Designing a minibinder against a bacterial tryptophan–tRNA ligase

The binder covered a largely helical surface of a bacterial tryptophan–tRNA ligase, where leucine, isoleucine and phenylalanine side chains formed a hydrophobic patch bordered by polar and charged residues. All the structures and binding outcomes described here came from computation, and none was measured.

The target sequence: MGSSYYYSSSKPGISNLLTIYSIFSDIPIAKIEKEFKGKGYKIFKEKLTQLLIEKLEPFRQKKKELENQQALLEKILENGRKRAQIIASQAMKKVRKNMGLGKI

The starting binder, 91 residues long: MSKEELEVILAFFVEFAKKFMKKQGKSPEAAEQFEKIYADLVKALSNGMSEESVIKEFIRRLGEIDPEIAEQIKDIIKILGLFPDDDFDDD

The binder met this surface with its first and fourth helices. On helix 1, Val8, Phe12 and Phe16 lay along a target strip that included Ile20, Ile23, Phe24, Leu56 and Phe59, while Glu5 and Glu7 paired with the target's Arg60 and Lys63. Helix 4 ran past the target's Asn16, Leu17 and Leu52. Each step made changes to the best design so far and was compared with it.

Step 1. Glutamate 15 to valine and isoleucine 79 to phenylalanine together made predicted affinity fall sharply. Val15 still touched the target's Phe59. Phe79 kept the isoleucine's contacts with the target's Leu17, Leu48, Thr49 and Leu52 and added Lys45, and the binder's Gln72 gained a hydrogen bond to the target's Asn16. These contacts did not explain the loss, though the ring may have been too bulky for its site. Neither change was kept.

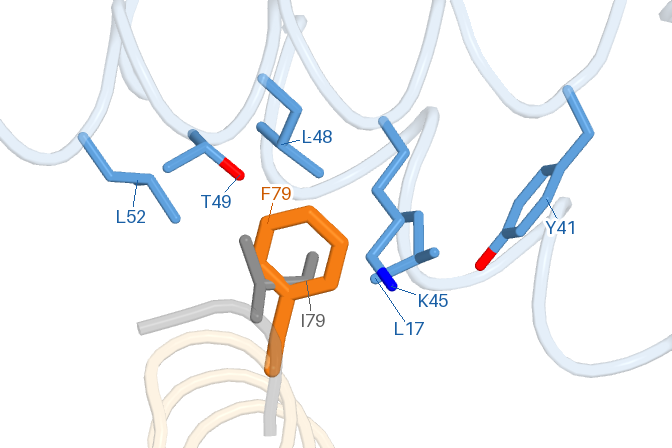
Isoleucine 79 to phenylalanine near the target's Leu17, Lys45, Leu48, Thr49 and Leu52, with the old side chain gray, the new one orange and target residues blue. Each close-up shows one of several predicted models, with close polar atoms joined by dashes; a bond that most other predictions lack is treated as absent in the text.

Step 2. Changing phenylalanine 20 to tryptophan and isoleucine 79 to arginine was expected to hurt badly. The variant could not be placed reliably on the target, so its contacts were unknown. Arginine would have brought a charge among the target leucines around Ile79, and tryptophan would have needed more room against the target's Thr19 and Ile23. Either could have been responsible, and the starting design stood.

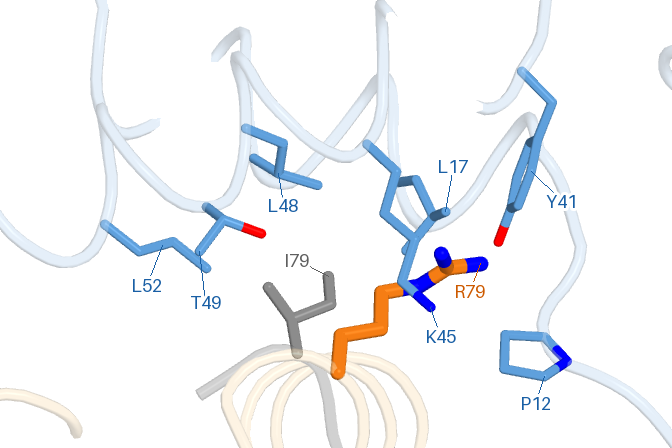
Isoleucine 79 to arginine, overlaid on the earlier pose, near the target's Leu17, Leu48, Thr49 and Leu52.

Step 3. With phenylalanine 12 to asparagine and aspartate 75 to threonine, predicted affinity dropped steeply. Phe12 had spanned the target's Phe24, Lys55, Leu56 and Phe59, whereas the small, polar asparagine reached only Leu56. Thr75 traded the aspartate's hydrogen bond to the target's Asn16, and its contact with Leu17, for packing against Pro12 and Ile20. The whole binder shifted, and its Glu7 lost the salt bridge to the target's Lys63. Removing a central ring probably helped unseat it, and both changes were discarded.

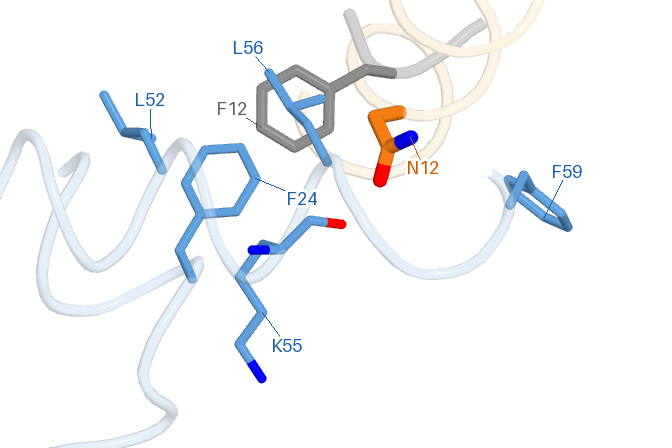
Phenylalanine 12 to asparagine, with the target's Phe24, Lys55, Leu56 and Phe59.

Step 4. Phenylalanine 16 to proline, paired with isoleucine 76 to valine, brought a large fall in predicted affinity. No dependable model of the complex emerged. Phe16 had rested on the target's Ile20, Ile23 and Phe24, and Ile76 on that same Ile20, so both changes took hydrophobic bulk from one area. Proline, lacking a backbone amide hydrogen, may also have disrupted helix 1. The pair was dropped.

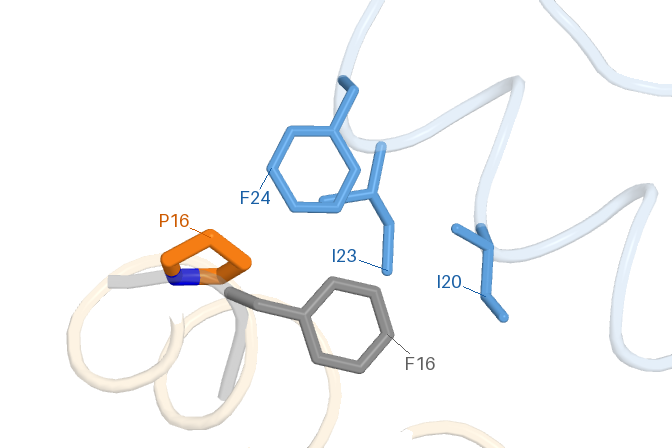
Phenylalanine 16 to proline beside the target's Ile20, Ile23 and Phe24.

Step 5. Predicted affinity fell when glutamate 7 went to histidine and leucine 80 to phenylalanine. His7 still lay against the target's Lys63 but no longer formed a salt bridge with it. Phe80 kept the leucine's contact with the target's Leu52 and extended to Leu56. The lost charge pair may have outweighed the added packing, or the ring may have fitted poorly. The starting design remained the best design so far.

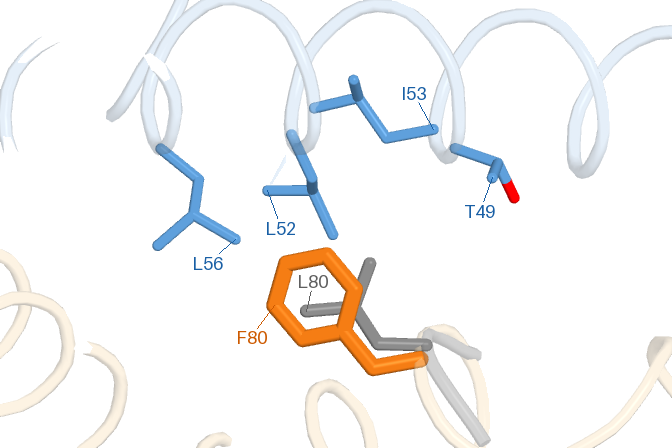
Leucine 80 to phenylalanine near the target's Thr49, Leu52, Ile53 and Leu56.

Step 6. Phenylalanine 20 to tyrosine and glutamate 68 to lysine made predicted affinity rise. Tyr20 covered the target's Thr19 and Ile23 just as the phenylalanine had. Glu68 had made no consistent contact, but the longer lysine donated a hydrogen bond to the target's Asn16. That bond was a plausible source of the gain, although the tyrosine's hydroxyl might also have suited the rim of the patch. Both changes were carried forward.

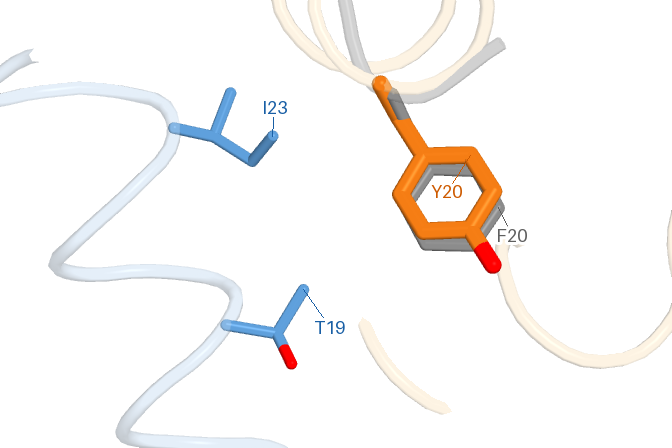
Phenylalanine 20 to tyrosine against the target's Thr19 and Ile23.

Step 7. Lysine 23 to valine with glutamate 71 to threonine left predicted affinity about level. Lys23 had made a hydrogen bond to the backbone of the target's Ser22 and a salt bridge to Asp26, and valine kept only its packing against the target's Ile23. Position 71 merely grazed the target's Asn16, before and after. The lysine's polar links seemed dispensable, perhaps because water competed for them. Neither change was adopted.

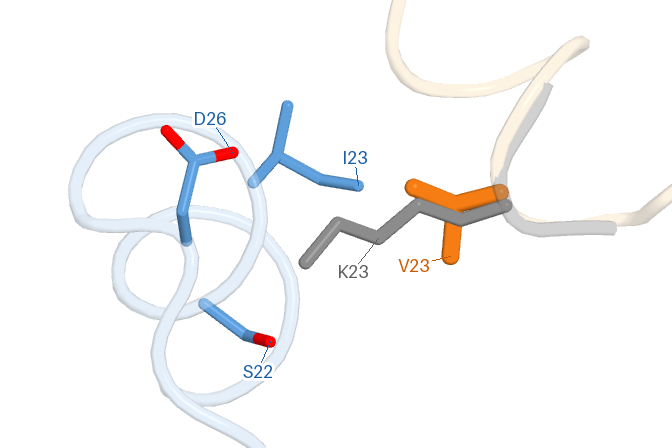
Lysine 23 to valine, with the target's Ser22, Ile23 and Asp26.

Step 8. The combination of phenylalanine 16 to isoleucine and glutamate 71 to aspartate was expected to hurt severely. Ile16 held on to the target's Phe24 but lost Ile20 and Ile23, and farther away the binder's Ile79 slipped off the target's Leu52. Asp71 stayed as marginal as the glutamate had been. The likelier cause was at position 16, where a branched aliphatic side chain apparently could not cover the area of a ring. The variant was set aside.

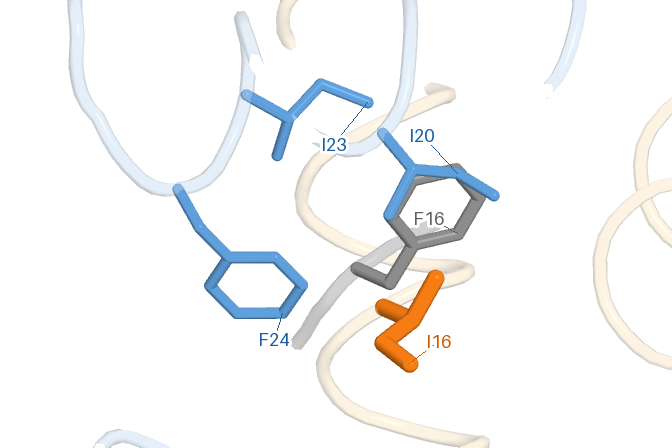
Phenylalanine 16 to isoleucine, with the target's Ile20, Ile23 and Phe24.

Step 9. Predicted affinity hardly moved with lysine 23 to histidine and glutamate 71 to isoleucine. His23 packed against the target's Ile23 without the lysine's links to Ser22 and Asp26, and Ile71 only brushed the target's Asn16. As in step 7, both binder positions appeared tolerant of quite different chemistry. The design from step 6 stayed in place.

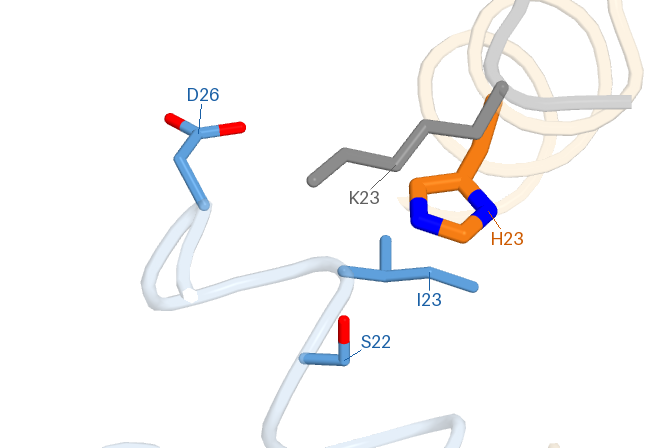
Lysine 23 to histidine near the target's Ser22, Ile23 and Asp26.

Step 10. Glutamate 7 to valine, together with phenylalanine 16 to isoleucine, sent predicted affinity far down. The binder's position on the target became uncertain. Valine could not have supplied Glu7's salt bridge to the target's Lys63, and isoleucine had covered less of the hydrophobic patch in step 8. Weakening helix 1 at separate points may have left too little to hold it. Neither change was retained.

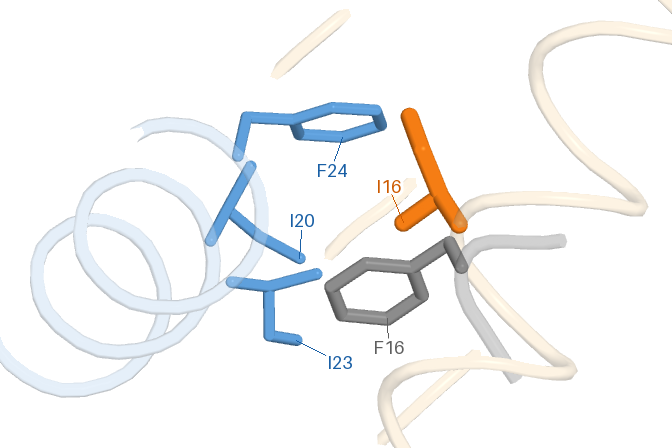
Phenylalanine 16 to isoleucine beside the target's Ile20, Ile23 and Phe24.

Step 11. A heavy loss of predicted affinity followed glutamate 5 to aspartate and phenylalanine 16 to glutamate. The model gave no trustworthy arrangement of the complex. The shorter aspartate might have struggled to reach Glu5's partner, the target's Arg60. The greater problem was probably a carboxylate facing the target's Ile20, Ile23 and Phe24, where it would shed water with no positive charge in return. Both changes were rejected.

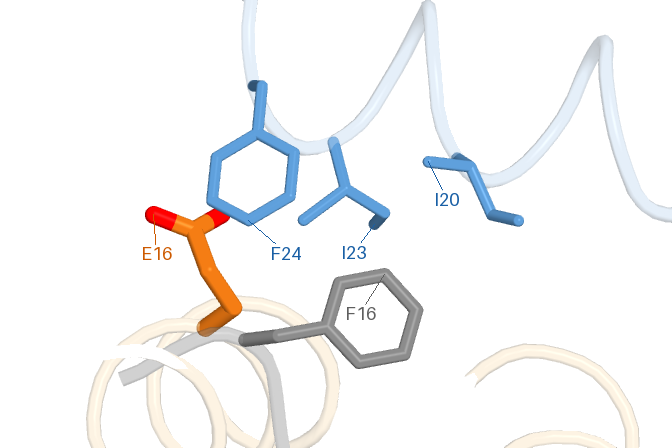
Phenylalanine 16 to glutamate, superposed on the earlier pose, with the target's Ile20, Ile23 and Phe24.

Step 12. Valine 8 to threonine plus phenylalanine 16 to arginine was expected to hurt greatly. Again the binder found no reliable placement. Val8 had packed against the target's Phe59, Arg60 and Lys63, and threonine offered a similar shape with a hydroxyl in place of a methyl. Arginine put a charge where Phe16 had met hydrophobic side chains. Taken with step 11, this suggested that neither sign of charge suited position 16. The pair was not kept.

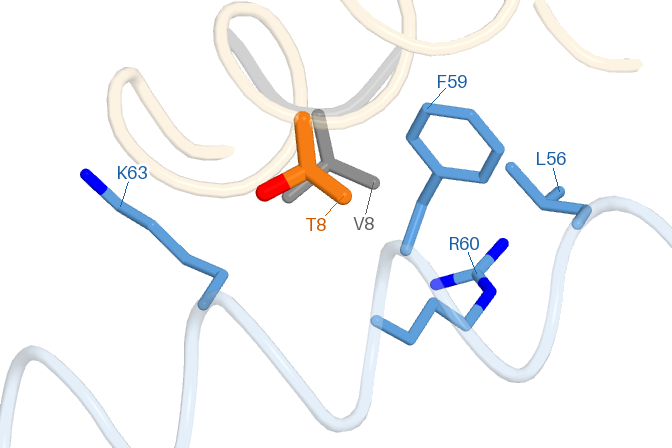
Valine 8 to threonine, laid onto the earlier pose, near the target's Leu56, Phe59, Arg60 and Lys63.

Step 13. Changing glutamate 15 to histidine and lysine 23 to arginine was expected to help. His15 kept the contact with the target's Phe59, now offering it a ring. Arg23 retained the lysine's packing on the target's Ile23 and its bond to the Ser22 backbone, and added a hydrogen bond to the Ser22 side chain. The salt bridge to the target's Asp26 passed to the binder's Lys19, which also bonded to the backbone of the target's Ile23. The ring pairing, the richer polar network or both could have contributed, and this became the best design so far.

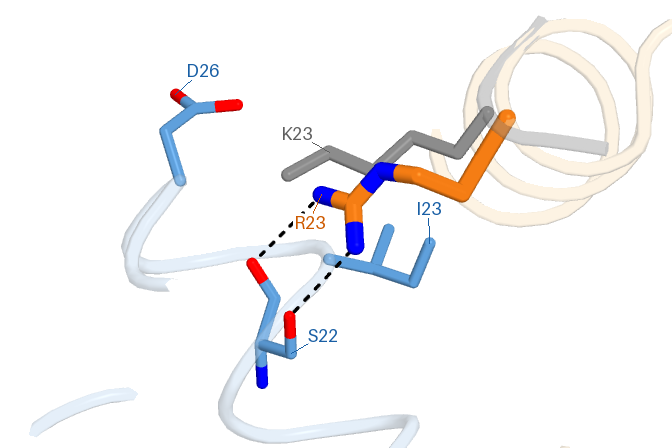
Lysine 23 to arginine, with the target's Ser22, Ile23 and Asp26.

Step 14. Predicted affinity fell a long way with phenylalanine 12 to isoleucine and lysine 68 to arginine. Ile12 still reached the target's Phe24, Leu56 and Phe59 but not Lys55, and the binder's Ile9 came away from Leu56. Arg68 scarcely met the target's Asn16, to which the lysine had hydrogen bonded. Thinner central packing and the missing bond were both plausible causes, and neither change survived.

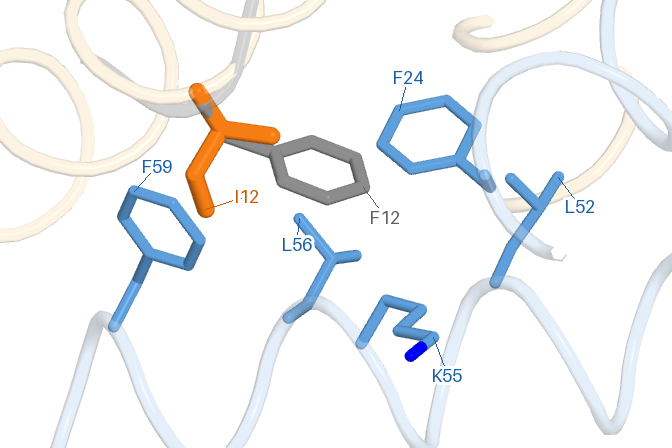
Phenylalanine 12 to isoleucine among the target's Phe24, Lys55, Leu56 and Phe59.

Step 15. Glutamate 4 to serine and arginine 23 to glutamine made no appreciable difference to predicted affinity. Glu4 had leaned on the target's Lys63, while Ser4 hydrogen bonded to the target's Glu67 instead. Gln23 stayed against the target's Ile23 but lost the arginine's bonds to Ser22. A gain and a loss may have cancelled, or both sites may have mattered little. The design from step 13 was retained.

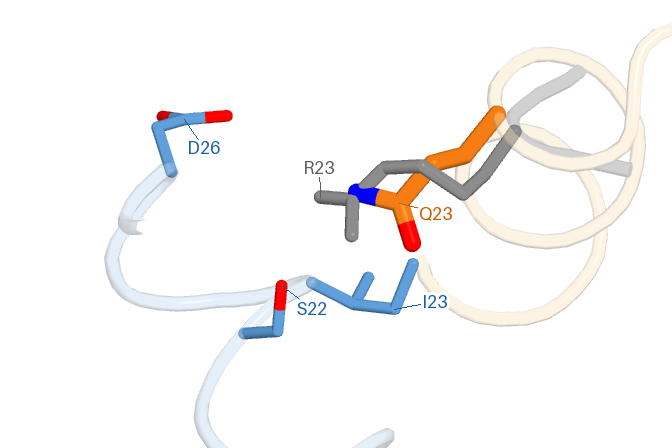
Arginine 23 to glutamine beside the target's Ser22, Ile23 and Asp26.

Step 16. After glutamate 4 to aspartate and aspartate 75 to glutamate, predicted affinity was essentially unchanged. Asp4 formed a salt bridge with the target's Lys63 but also sat near the like charge of Glu67. Glu75 kept the contact with the target's Leu17 and lost the hydrogen bond to Asn16, while the binder's Gln72 picked up the target's Thr19. These exchanges seemed to balance, and neither change was taken forward.

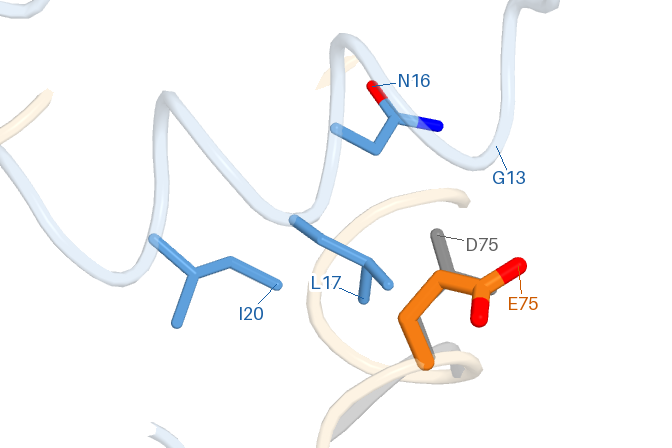
Aspartate 75 to glutamate near the target's Asn16, Leu17 and Ile20.

Step 17. Predicted affinity rose with glutamate 4 to serine and glutamine 72 to methionine. Ser4 again replaced a contact with the target's Lys63 by a hydrogen bond to Glu67. Gln72 had touched the target's Asn16 and Ile20, and Met72 covered these and Thr19 as well. A flexible, nonpolar side chain probably suited Ile20 better than an amide did. Since Ser4 had brought no net gain in step 15, methionine was the likelier contributor, though it was never tried alone. Both changes were kept.

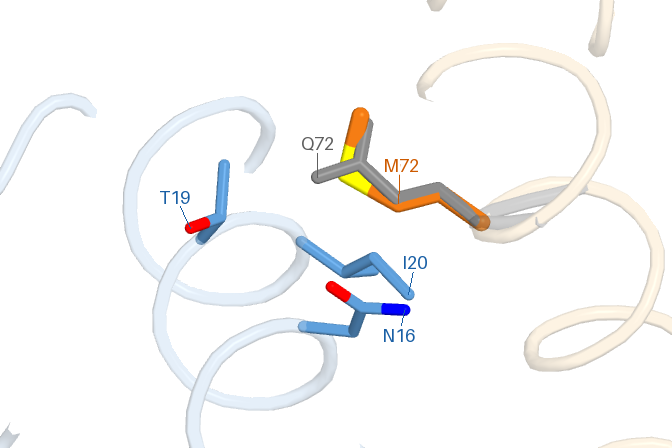
Glutamine 72 to methionine against the target's Asn16, Thr19 and Ile20.

The design from step 17 was the best overall, with a confidently modelled interface and a predicted affinity far above the starting design's. It carried Ser4, His15, Tyr20, Arg23, Lys68 and Met72.

Its sequence: MSKSELEVILAFFVHFAKKYMKRQGKSPEAAEQFEKIYADLVKALSNGMSEESVIKEFIRRLGEIDPKIAEMIKDIIKILGLFPDDDFDDD

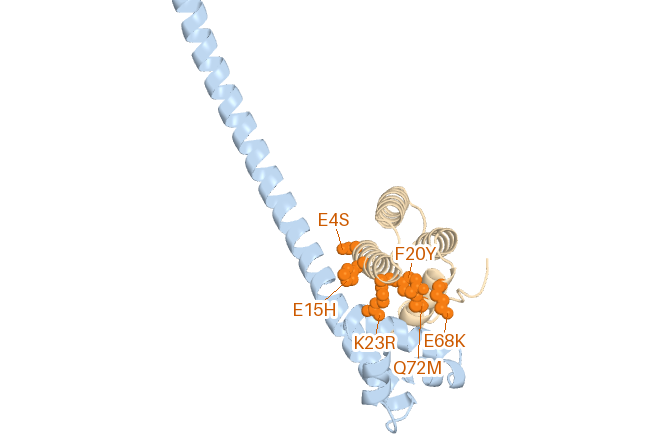
The final complex, with the target pale blue, the binder pale orange and the side chains that differ from the start as orange spheres.

The predictions favored a preserved hydrophobic center with adjustments around its edge, though paired changes left individual credit uncertain. The binder's Phe12 and Phe16 appeared to carry the interface, laying aromatic rings across the target's Ile20, Ile23, Phe24, Leu56 and Phe59. Every variant that replaced either had much lower predicted affinity, even with isoleucine as the substitute. Aliphatic residues at binder positions 8, 76, 79 and 80 completed the patch, and Met72 extended it.

At the edge, the predictions favored keeping Glu5 and Glu7 opposite the target's Arg60 and Lys63, a lysine at 68 to reach the target's Asn16, and histidine at 15 and tyrosine at 20 as rings with some polarity. Binder positions 4, 23 and 71 accepted varied side chains. The things to avoid were smaller, polar or charged replacements for the central phenylalanines, proline within helix 1, and probably a charge at 79 or larger rings at 79 and 80.